Designing a nanobody against a DsrE/DsrF-like protein

The site on this DsrE/DsrF-like family protein from Alphaproteobacteria posed a problem of mixed chemistry. Its helices and loops placed small nonpolar side chains among charged groups and exposed backbone, so a binder had to cover greasy surface without leaving polar atoms buried and unpaired.

Target sequence: MDVLLHITSPDAARIGASLGRALSEQGASWGCFLTNDGVKALVDPAFAVASKNAARVAVCEHSWDLHMAGLDCPVERGSQTVNSALMAEAGRVISL

Starting nanobody: QVQLQESGGGLVQAGGSLRLSCAASGNTSNIFTPGWYRQAPGKEREFVASILGDRVTLYADSVKGRFTISRDNAKNTVYLQMNSLKPEDTAVYYCAVLVLRGGSIRNSYLYWGQGTQVTVSS

Co-folded model of the target and the binder:
Amino acid sequence: MDVLLHITSPDAARIGASLGRALSEQGASWGCFLTNDGVKALVDPAFAVASKNAARVAVCEHSWDLHMAGLDCPVERGSQTVNSALMAEAGRVISL
Amino acid sequence: QVQLQESGGGLVQAGGSLRLSCAASGNTSNIFTPGWYRQAPGKEREFVASILGDRVTLYADSVKGRFTISRDNAKNTVYLQMNSLKPEDTAVYYCAVLVLRGGSIRNSYLYWGQGTQVTVSS
Repeated sequence: MDVLLHITSPDAARIGASLGRALSEQGASWGCFLTNDGVKALVDPAFAVASKNAARVAVCEHSWDLHMAGLDCPVERGSQTVNSALMAEAGRVISL
Repeated sequence: QVQLQESGGGLVQAGGSLRLSCAASGNTSNIFTPGWYRQAPGKEREFVASILGDRVTLYADSVKGRFTISRDNAKNTVYLQMNSLKPEDTAVYYCAVLVLRGGSIRNSYLYWGQGTQVTVSS
């Protein structure tokens, strides 16, 4: 994949949505890994819809369980192995 | 297949309060995150608040501490309690819901209500 968006804060939801849309429009392959409080970005409906076109969207499973306990997760739940694999595969990592 | 009906808008003095409601009908079993957006004249539509389940909330910085989102799942209704209203809160407020088919973001759709006008006078 060309770009991985690494989201650590819910404040990044709108910027992440805009950047993801732009990457998709340019034909770039992008993914998103949400960690810490950043898992709450999926509560923003516009971000959630924008992430529909990403090649891969995963949350840190530990962060999801901490912040979102008991709620169904609409994306892949990833361990440290998933995060490492995504970072190794990406041509560029952008932290938001 | 989801219809949204906003209510509770109106004219209010600065410092006052309003409570908006959004009732969802139709195929409501797959609603993931209801939320509120607003659009003032000449501005882009902006995020106000959203809720996942009945407890995980997200707010725009401009409304934190003044607005509270909540929901009643039995009535398929989401609420926005707006306190300490300011003239800059004047906008059309839109209810929006994200629907997940099959529990996955890959099969998600965003539905909008028609909007309700909120006017805050000084």

Residues were numbered sequentially along each chain, not by an antibody scheme. All structures and effects on binding came from computation, not experiment. Each step edited the running best, at first the starting nanobody, and was compared with it.

Step 1 was S50L in CDR2, where serine touched target Val43 and hydrogen-bonded to its backbone. The predicted effect was strongly negative. Leucine kept the contact without the bond, and framework Tyr37 lost its bonds to target Asp44 and Ala46, suggesting that the bulk displaced neighbouring interactions.

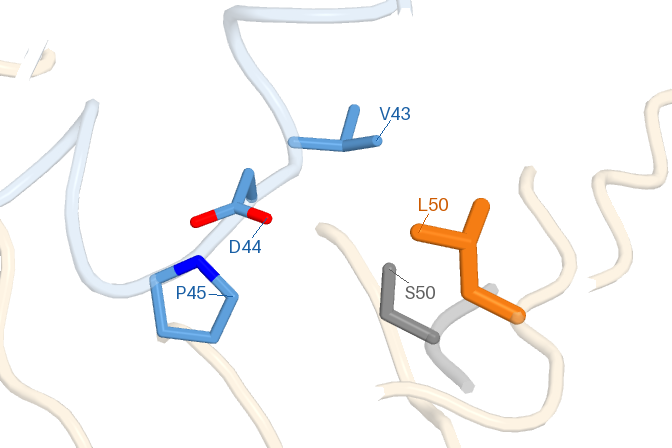
S50L near target Val43, Asp44 and Pro45, with the old side chain gray, the new one orange and target residues blue. The close-ups each come from a single predicted structure, whose polar contacts are dashed; a bond that most other predictions lack is treated as absent in the text.

Step 2, D54N+L98V, changed a CDR2 aspartate with no lasting target contact and a CDR3 leucine that grazed target Pro45, Ala48 and Val49. The pair was predicted to be advantageous and became the running best. Val98 settled against Pro45 and Val49, while Asn54 stayed clear of the target. A snugger fit or the removal of negative charge could have helped.

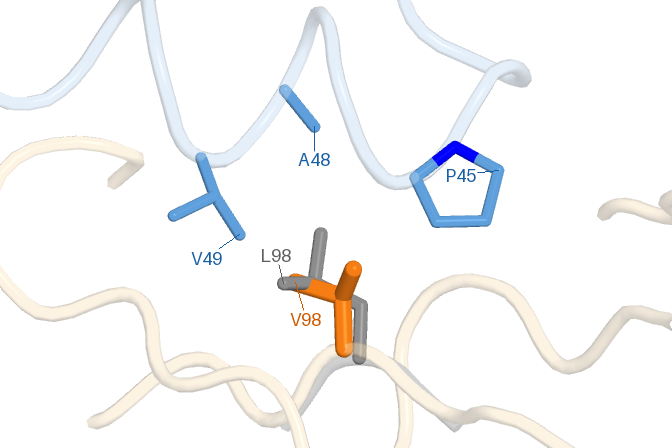
L98V beside target Pro45, Ala48 and Val49.

In step 3, S50T+L100G replaced the serine, now also touching target Pro45, and a CDR3 leucine that skimmed target Pro74. It was predicted to be severely damaging. No reliable complex was modelled, so contacts could not explain the result.

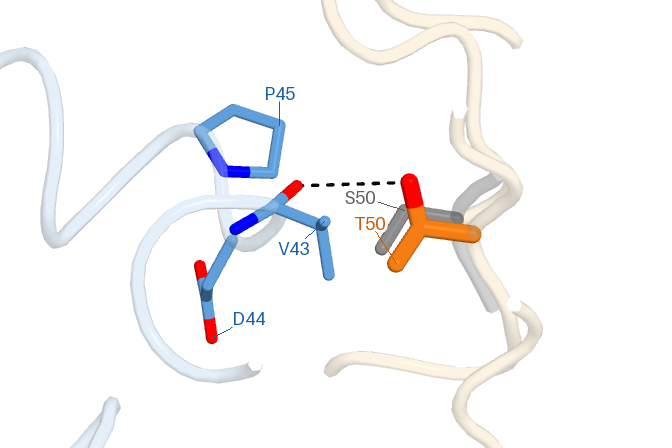
S50T with target Val43, Asp44 and Pro45.

Step 4 combined F32L+V56L. CDR1 Phe32 had rested on target Pro74, and CDR2 Val56 on target Lys40, Met68 and Leu71. The predicted effect was large and negative. The binder's placement again became uncertain, leaving the cause open.

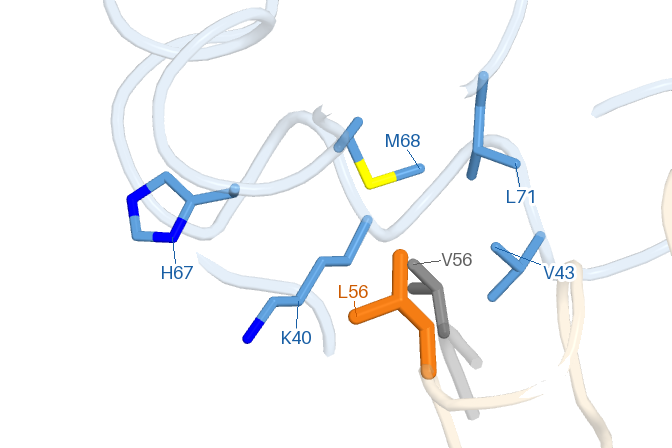
V56L among target Lys40, Val43, Met68 and Leu71.

Step 5 was L52I+R55K in CDR2, where leucine met target Val43 and Leu71 and arginine bonded to the backbone of target Ala69. The edits were predicted to be damaging. Ile52 kept both partners, but Lys55 found none, and binder Leu58 left target Val43 and Asp44. The lost bond or the changed branching may have been responsible.

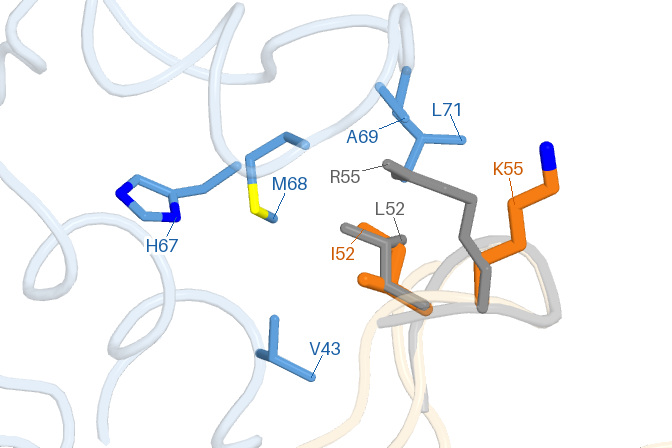
L52I+R55K near target Val43, Ala69 and Leu71.

Step 6, S50Q+R55S, replaced the residues bonded to the backbones of target Val43 and Ala69. A strongly negative effect was predicted. Gln50 preserved its bond but lost target Pro45, Ser55 made no lasting contact, and binder Tyr37 lost its bond to target Ala46. Hydrogen bonding at position 50 apparently could not offset these losses.

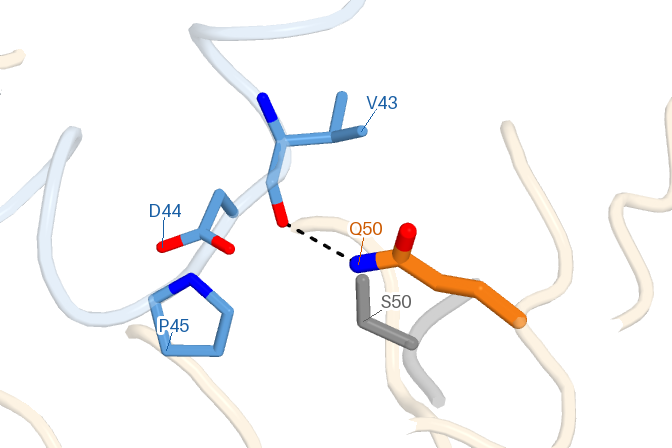
S50Q beside target Val43, Asp44 and Pro45.

In step 7, F32L+R106D changed the ring on target Pro74 and a CDR3 arginine bonded to the backbones of target Lys52, Ala54 and Ala55. This was predicted to be highly damaging. Leu32 still reached Pro74, whereas Asp106 only brushed Lys52. A carboxylate cannot donate hydrogen bonds to backbone carbonyls, a plausible cause, though F32L may have contributed.

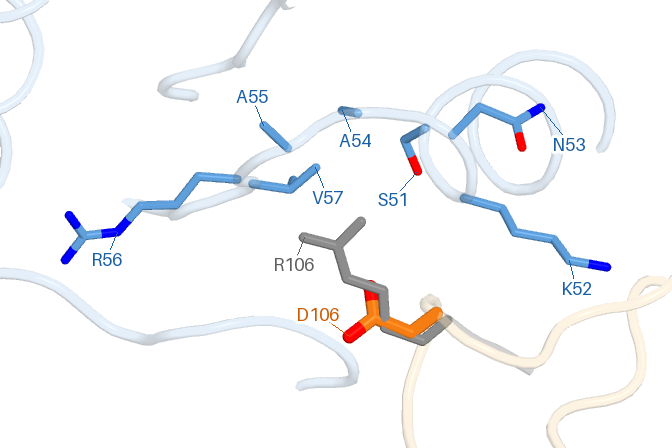
R106D near target Lys52, Ala54 and Ala55.

Step 8 paired L58Y+S108T. CDR2 Leu58 had covered target Pro10, Val43 and Asp44, and CDR3 Ser108 made a backbone hydrogen bond to target Lys52. The predicted effect was sharply negative. Tyr58 bonded to the Pro10 backbone but left Val43 and Asp44, while Thr108 kept its bond and pressed against target Val49 and Lys52. Binder Ser50 and Tyr37 lost interactions, suggesting that added bulk shifted the interface.

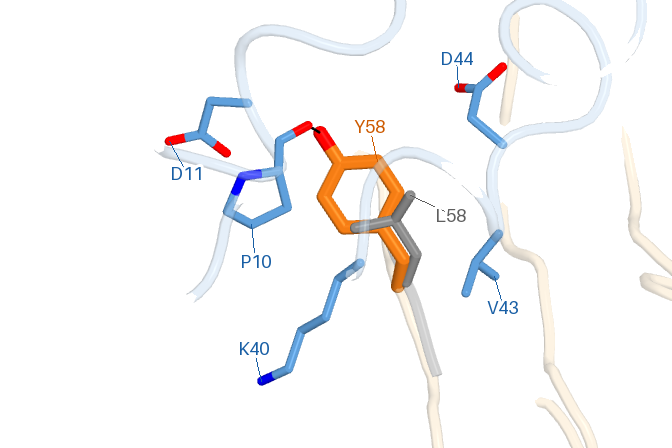
L58Y with target Pro10, Val43 and Asp44.

Step 9, S50M+Y109F, altered the serine at target Val43 and Pro45 and a CDR3 tyrosine in faint contact with target Val49 and Lys52. Severe damage was predicted. With no dependable binding geometry, crowding by methionine remained a guess.

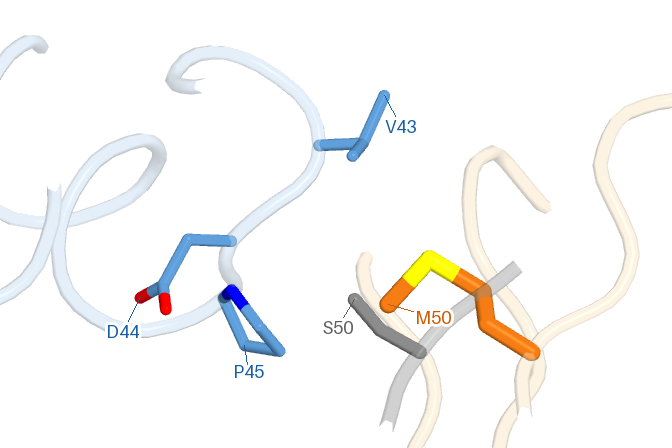
S50M near target Val43, Asp44 and Pro45.

Step 10 made S108Y alone, at the serine whose backbone bonded to target Lys52. Its predicted effect was strongly negative. Tyrosine lay against target Val49 and Lys52, but the bond vanished and binder Val98 lost Val49. The ring probably took up room the loop needed.

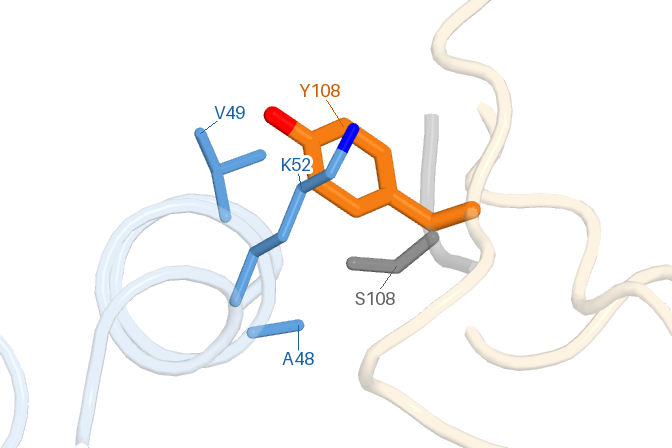
S108Y beside target Ala48, Val49 and Lys52.

Step 11 was L52A, trimming the leucine on target Val43 and Leu71. It was predicted to be advantageous and was carried forward. Ala52 retained only Val43, and binder Arg55 traded its bond to target Ala69 for simple contact. Binder Tyr37 and Leu110 gained contact with target Ala46 and Val49, respectively, so the smaller residue may have let the binder seat better.

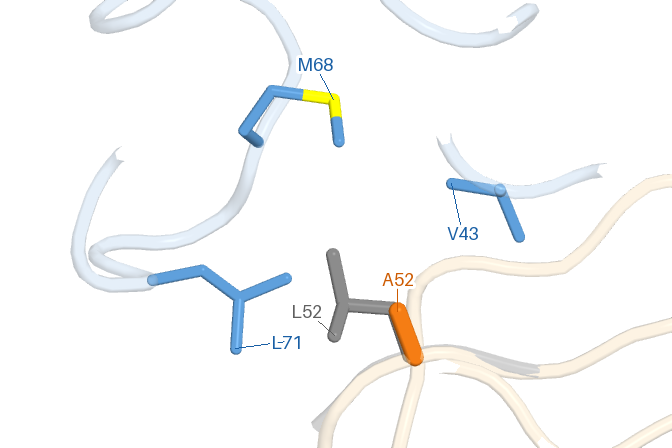
L52A with target Val43, Met68 and Leu71.

In step 12, L110P replaced the CDR3 leucine lying on target Val49. The predicted effect was negative. Proline still touched Val49, so contacts offered no explanation, though its constrained backbone may have strained the loop.

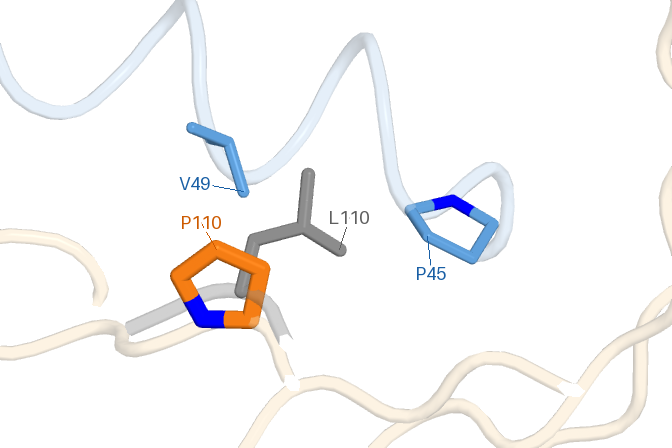
L110P near target Pro45 and Val49.

Step 13, T33A, shortened a CDR1 threonine that touched target Val43 and Pro45 and bonded to the Val43 backbone. It was predicted to be tolerated, with little change, and was not kept. Alanine retained only the Val43 contact, while binder Val98 gained target Ala48. The threonine's bond therefore seemed dispensable.

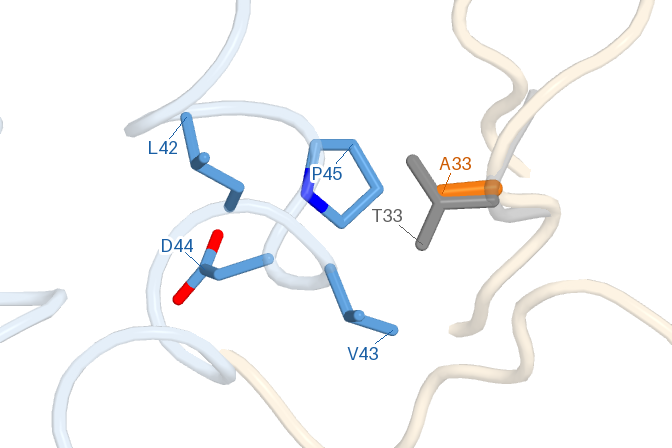
T33A beside target Val43 and Pro45.

Step 14 joined P34A+R106H. CDR1 Pro34 had no lasting target contact, and Arg106 bonded to the backbones of target Lys52, Ala54 and Ala55. The predicted effect was positive, making this the running best. His106 kept the Lys52 and Ala54 bonds, Ala34 stayed off the target, and binder Phe32 and Ile105 both reached target Leu42. A more compact donor or a relaxed CDR1 could have allowed that closer fit.

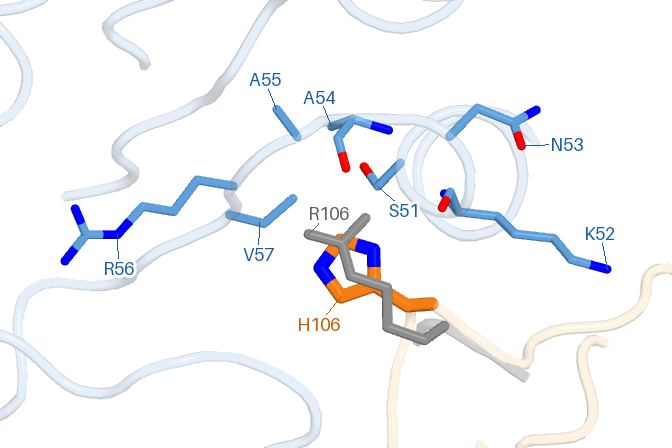
R106H with target Lys52, Ala54 and Ala55.

Step 15, T33V+L100K, changed the threonine bonded to target Val43 and the leucine now resting on target Pro74. The pair was predicted to be damaging. Both replacements kept their nonpolar contacts, but the Val43 bond disappeared, as did that between binder Tyr37 and target Asp44. Since alanine had been tolerated at 33, valine's shape or the added charge seemed likelier causes than the missing hydroxyl.

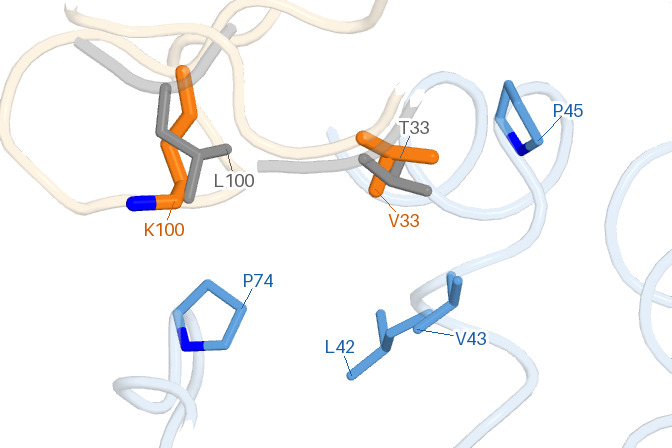
T33V+L100K near target Val43, Pro45 and Pro74.

Step 16 was G53S+S108K, at a CDR2 glycine grazing target Leu71 and the serine bonded to target Lys52. A large negative effect was predicted. Ser53 remained peripheral. Lys108 gave up Lys52 for bonds to target Ser51 and Pro74, while binder Ile105 lost target Leu42 and Ala48, suggesting that lysine intruded on its space.

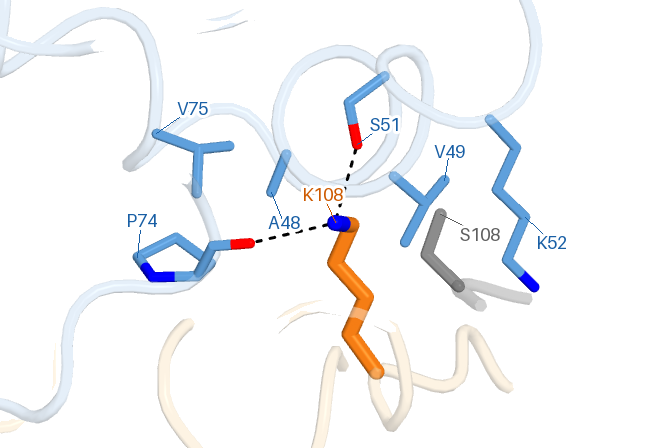
S108K among target Ala48, Ser51, Lys52 and Pro74.

In step 17, S108E alone replaced that serine next to target Lys52. It was predicted to be very damaging. Glutamate kept the backbone bond and added one to target Val49, but binder Ile105 lost target Val57 and His106 its bond to target Ala54. As with the other replacements here, extra size probably disturbed the fit.

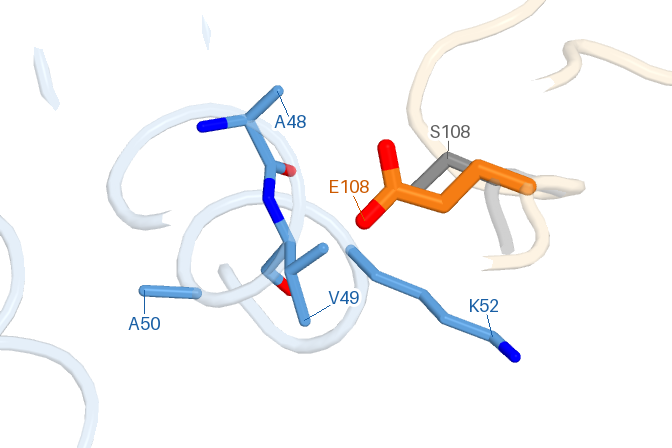
S108E beside target Val49 and Lys52.

Step 18, S50I, removed the hydroxyl bonded to the target Val43 backbone. The predicted effect was negative. Isoleucine touched target Val43, Asp44 and Pro45 without bonding, and binder Tyr37 lost its bonds to target Asp44 and Ala46. As with leucine, nonpolar bulk appeared to disrupt the polar network.

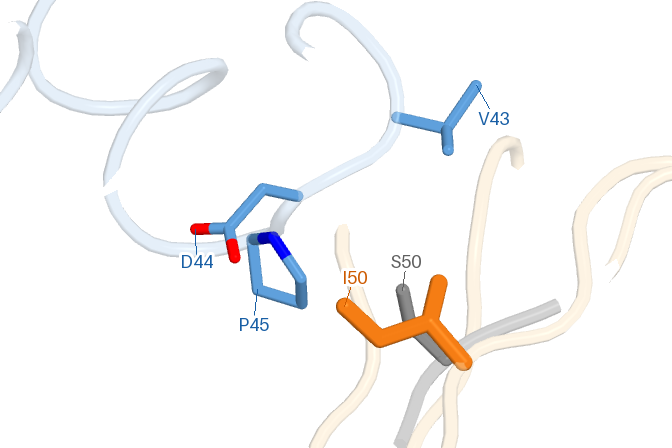
S50I with target Val43, Asp44 and Pro45.

Step 19 combined T33Y+R55F, replacing the threonine on target Val43 and Pro45 and the arginine against target Ala69. It was predicted to be severely damaging. Phe55 had no lasting partner. Tyr33 bonded to the backbone of target Leu42 and touched target Ala48, while binder Phe32 and Ile105 lost Leu42 and Val98 lost Ala48. The tyrosine may have displaced them, though neither edit was isolated.

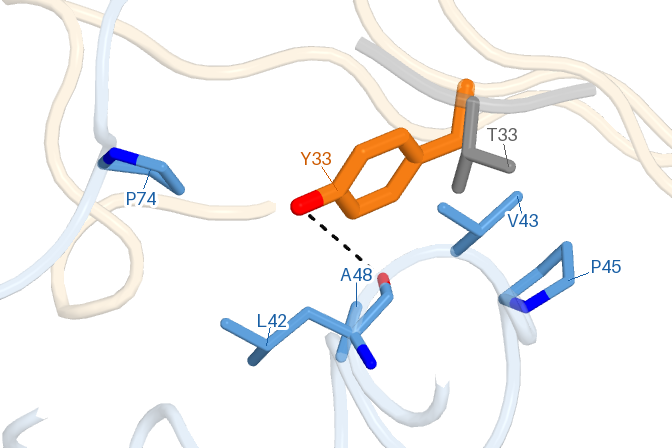
T33Y near target Leu42, Val43 and Ala48.

The best design overall came from step 14 and carried P34A+L52A+D54N+L98V+R106H. Its interface was modelled confidently, and its predicted binding was far better than the start's.

Final nanobody: QVQLQESGGGLVQAGGSLRLSCAASGNTSNIFTAGWYRQAPGKEREFVASIAGNRVTLYADSVKGRFTISRDNAKNTVYLQMNSLKPEDTAVYYCAVVVLRGGSIHNSYLYWGQGTQVTVSS

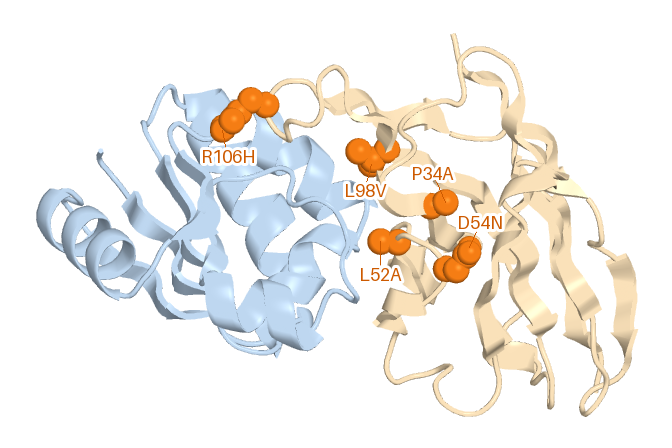
The final complex, with the target pale blue, the binder pale orange and side chains that differ from the start as orange spheres.

The predictions favored compact residues around the target's Val43 to Val49 stretch. Binder Ser50 and Tyr37 supplied hydrogen bonds there, with alanine at 52, threonine or alanine at 33, valine at 98 and leucine at 110 providing close contact. Nonpolar binder residues covered the flanks: Phe32, Leu100 and Ile105 around target Pro74, Val56 at target Met68 and Leu71, and Leu58 at target Pro10. Near target Lys52, the models favored a hydrogen-bond donor such as histidine at binder position 106 and a small serine at 108.

They disfavored anything larger than serine at 50 or 108 and proline at 110. Aspartate at 106, tyrosine at 33 or 58, and replacements for Arg55 also looked unfavorable, though only tested in pairs. New contacts were generally not predicted to help when they cost neighbouring residues their own.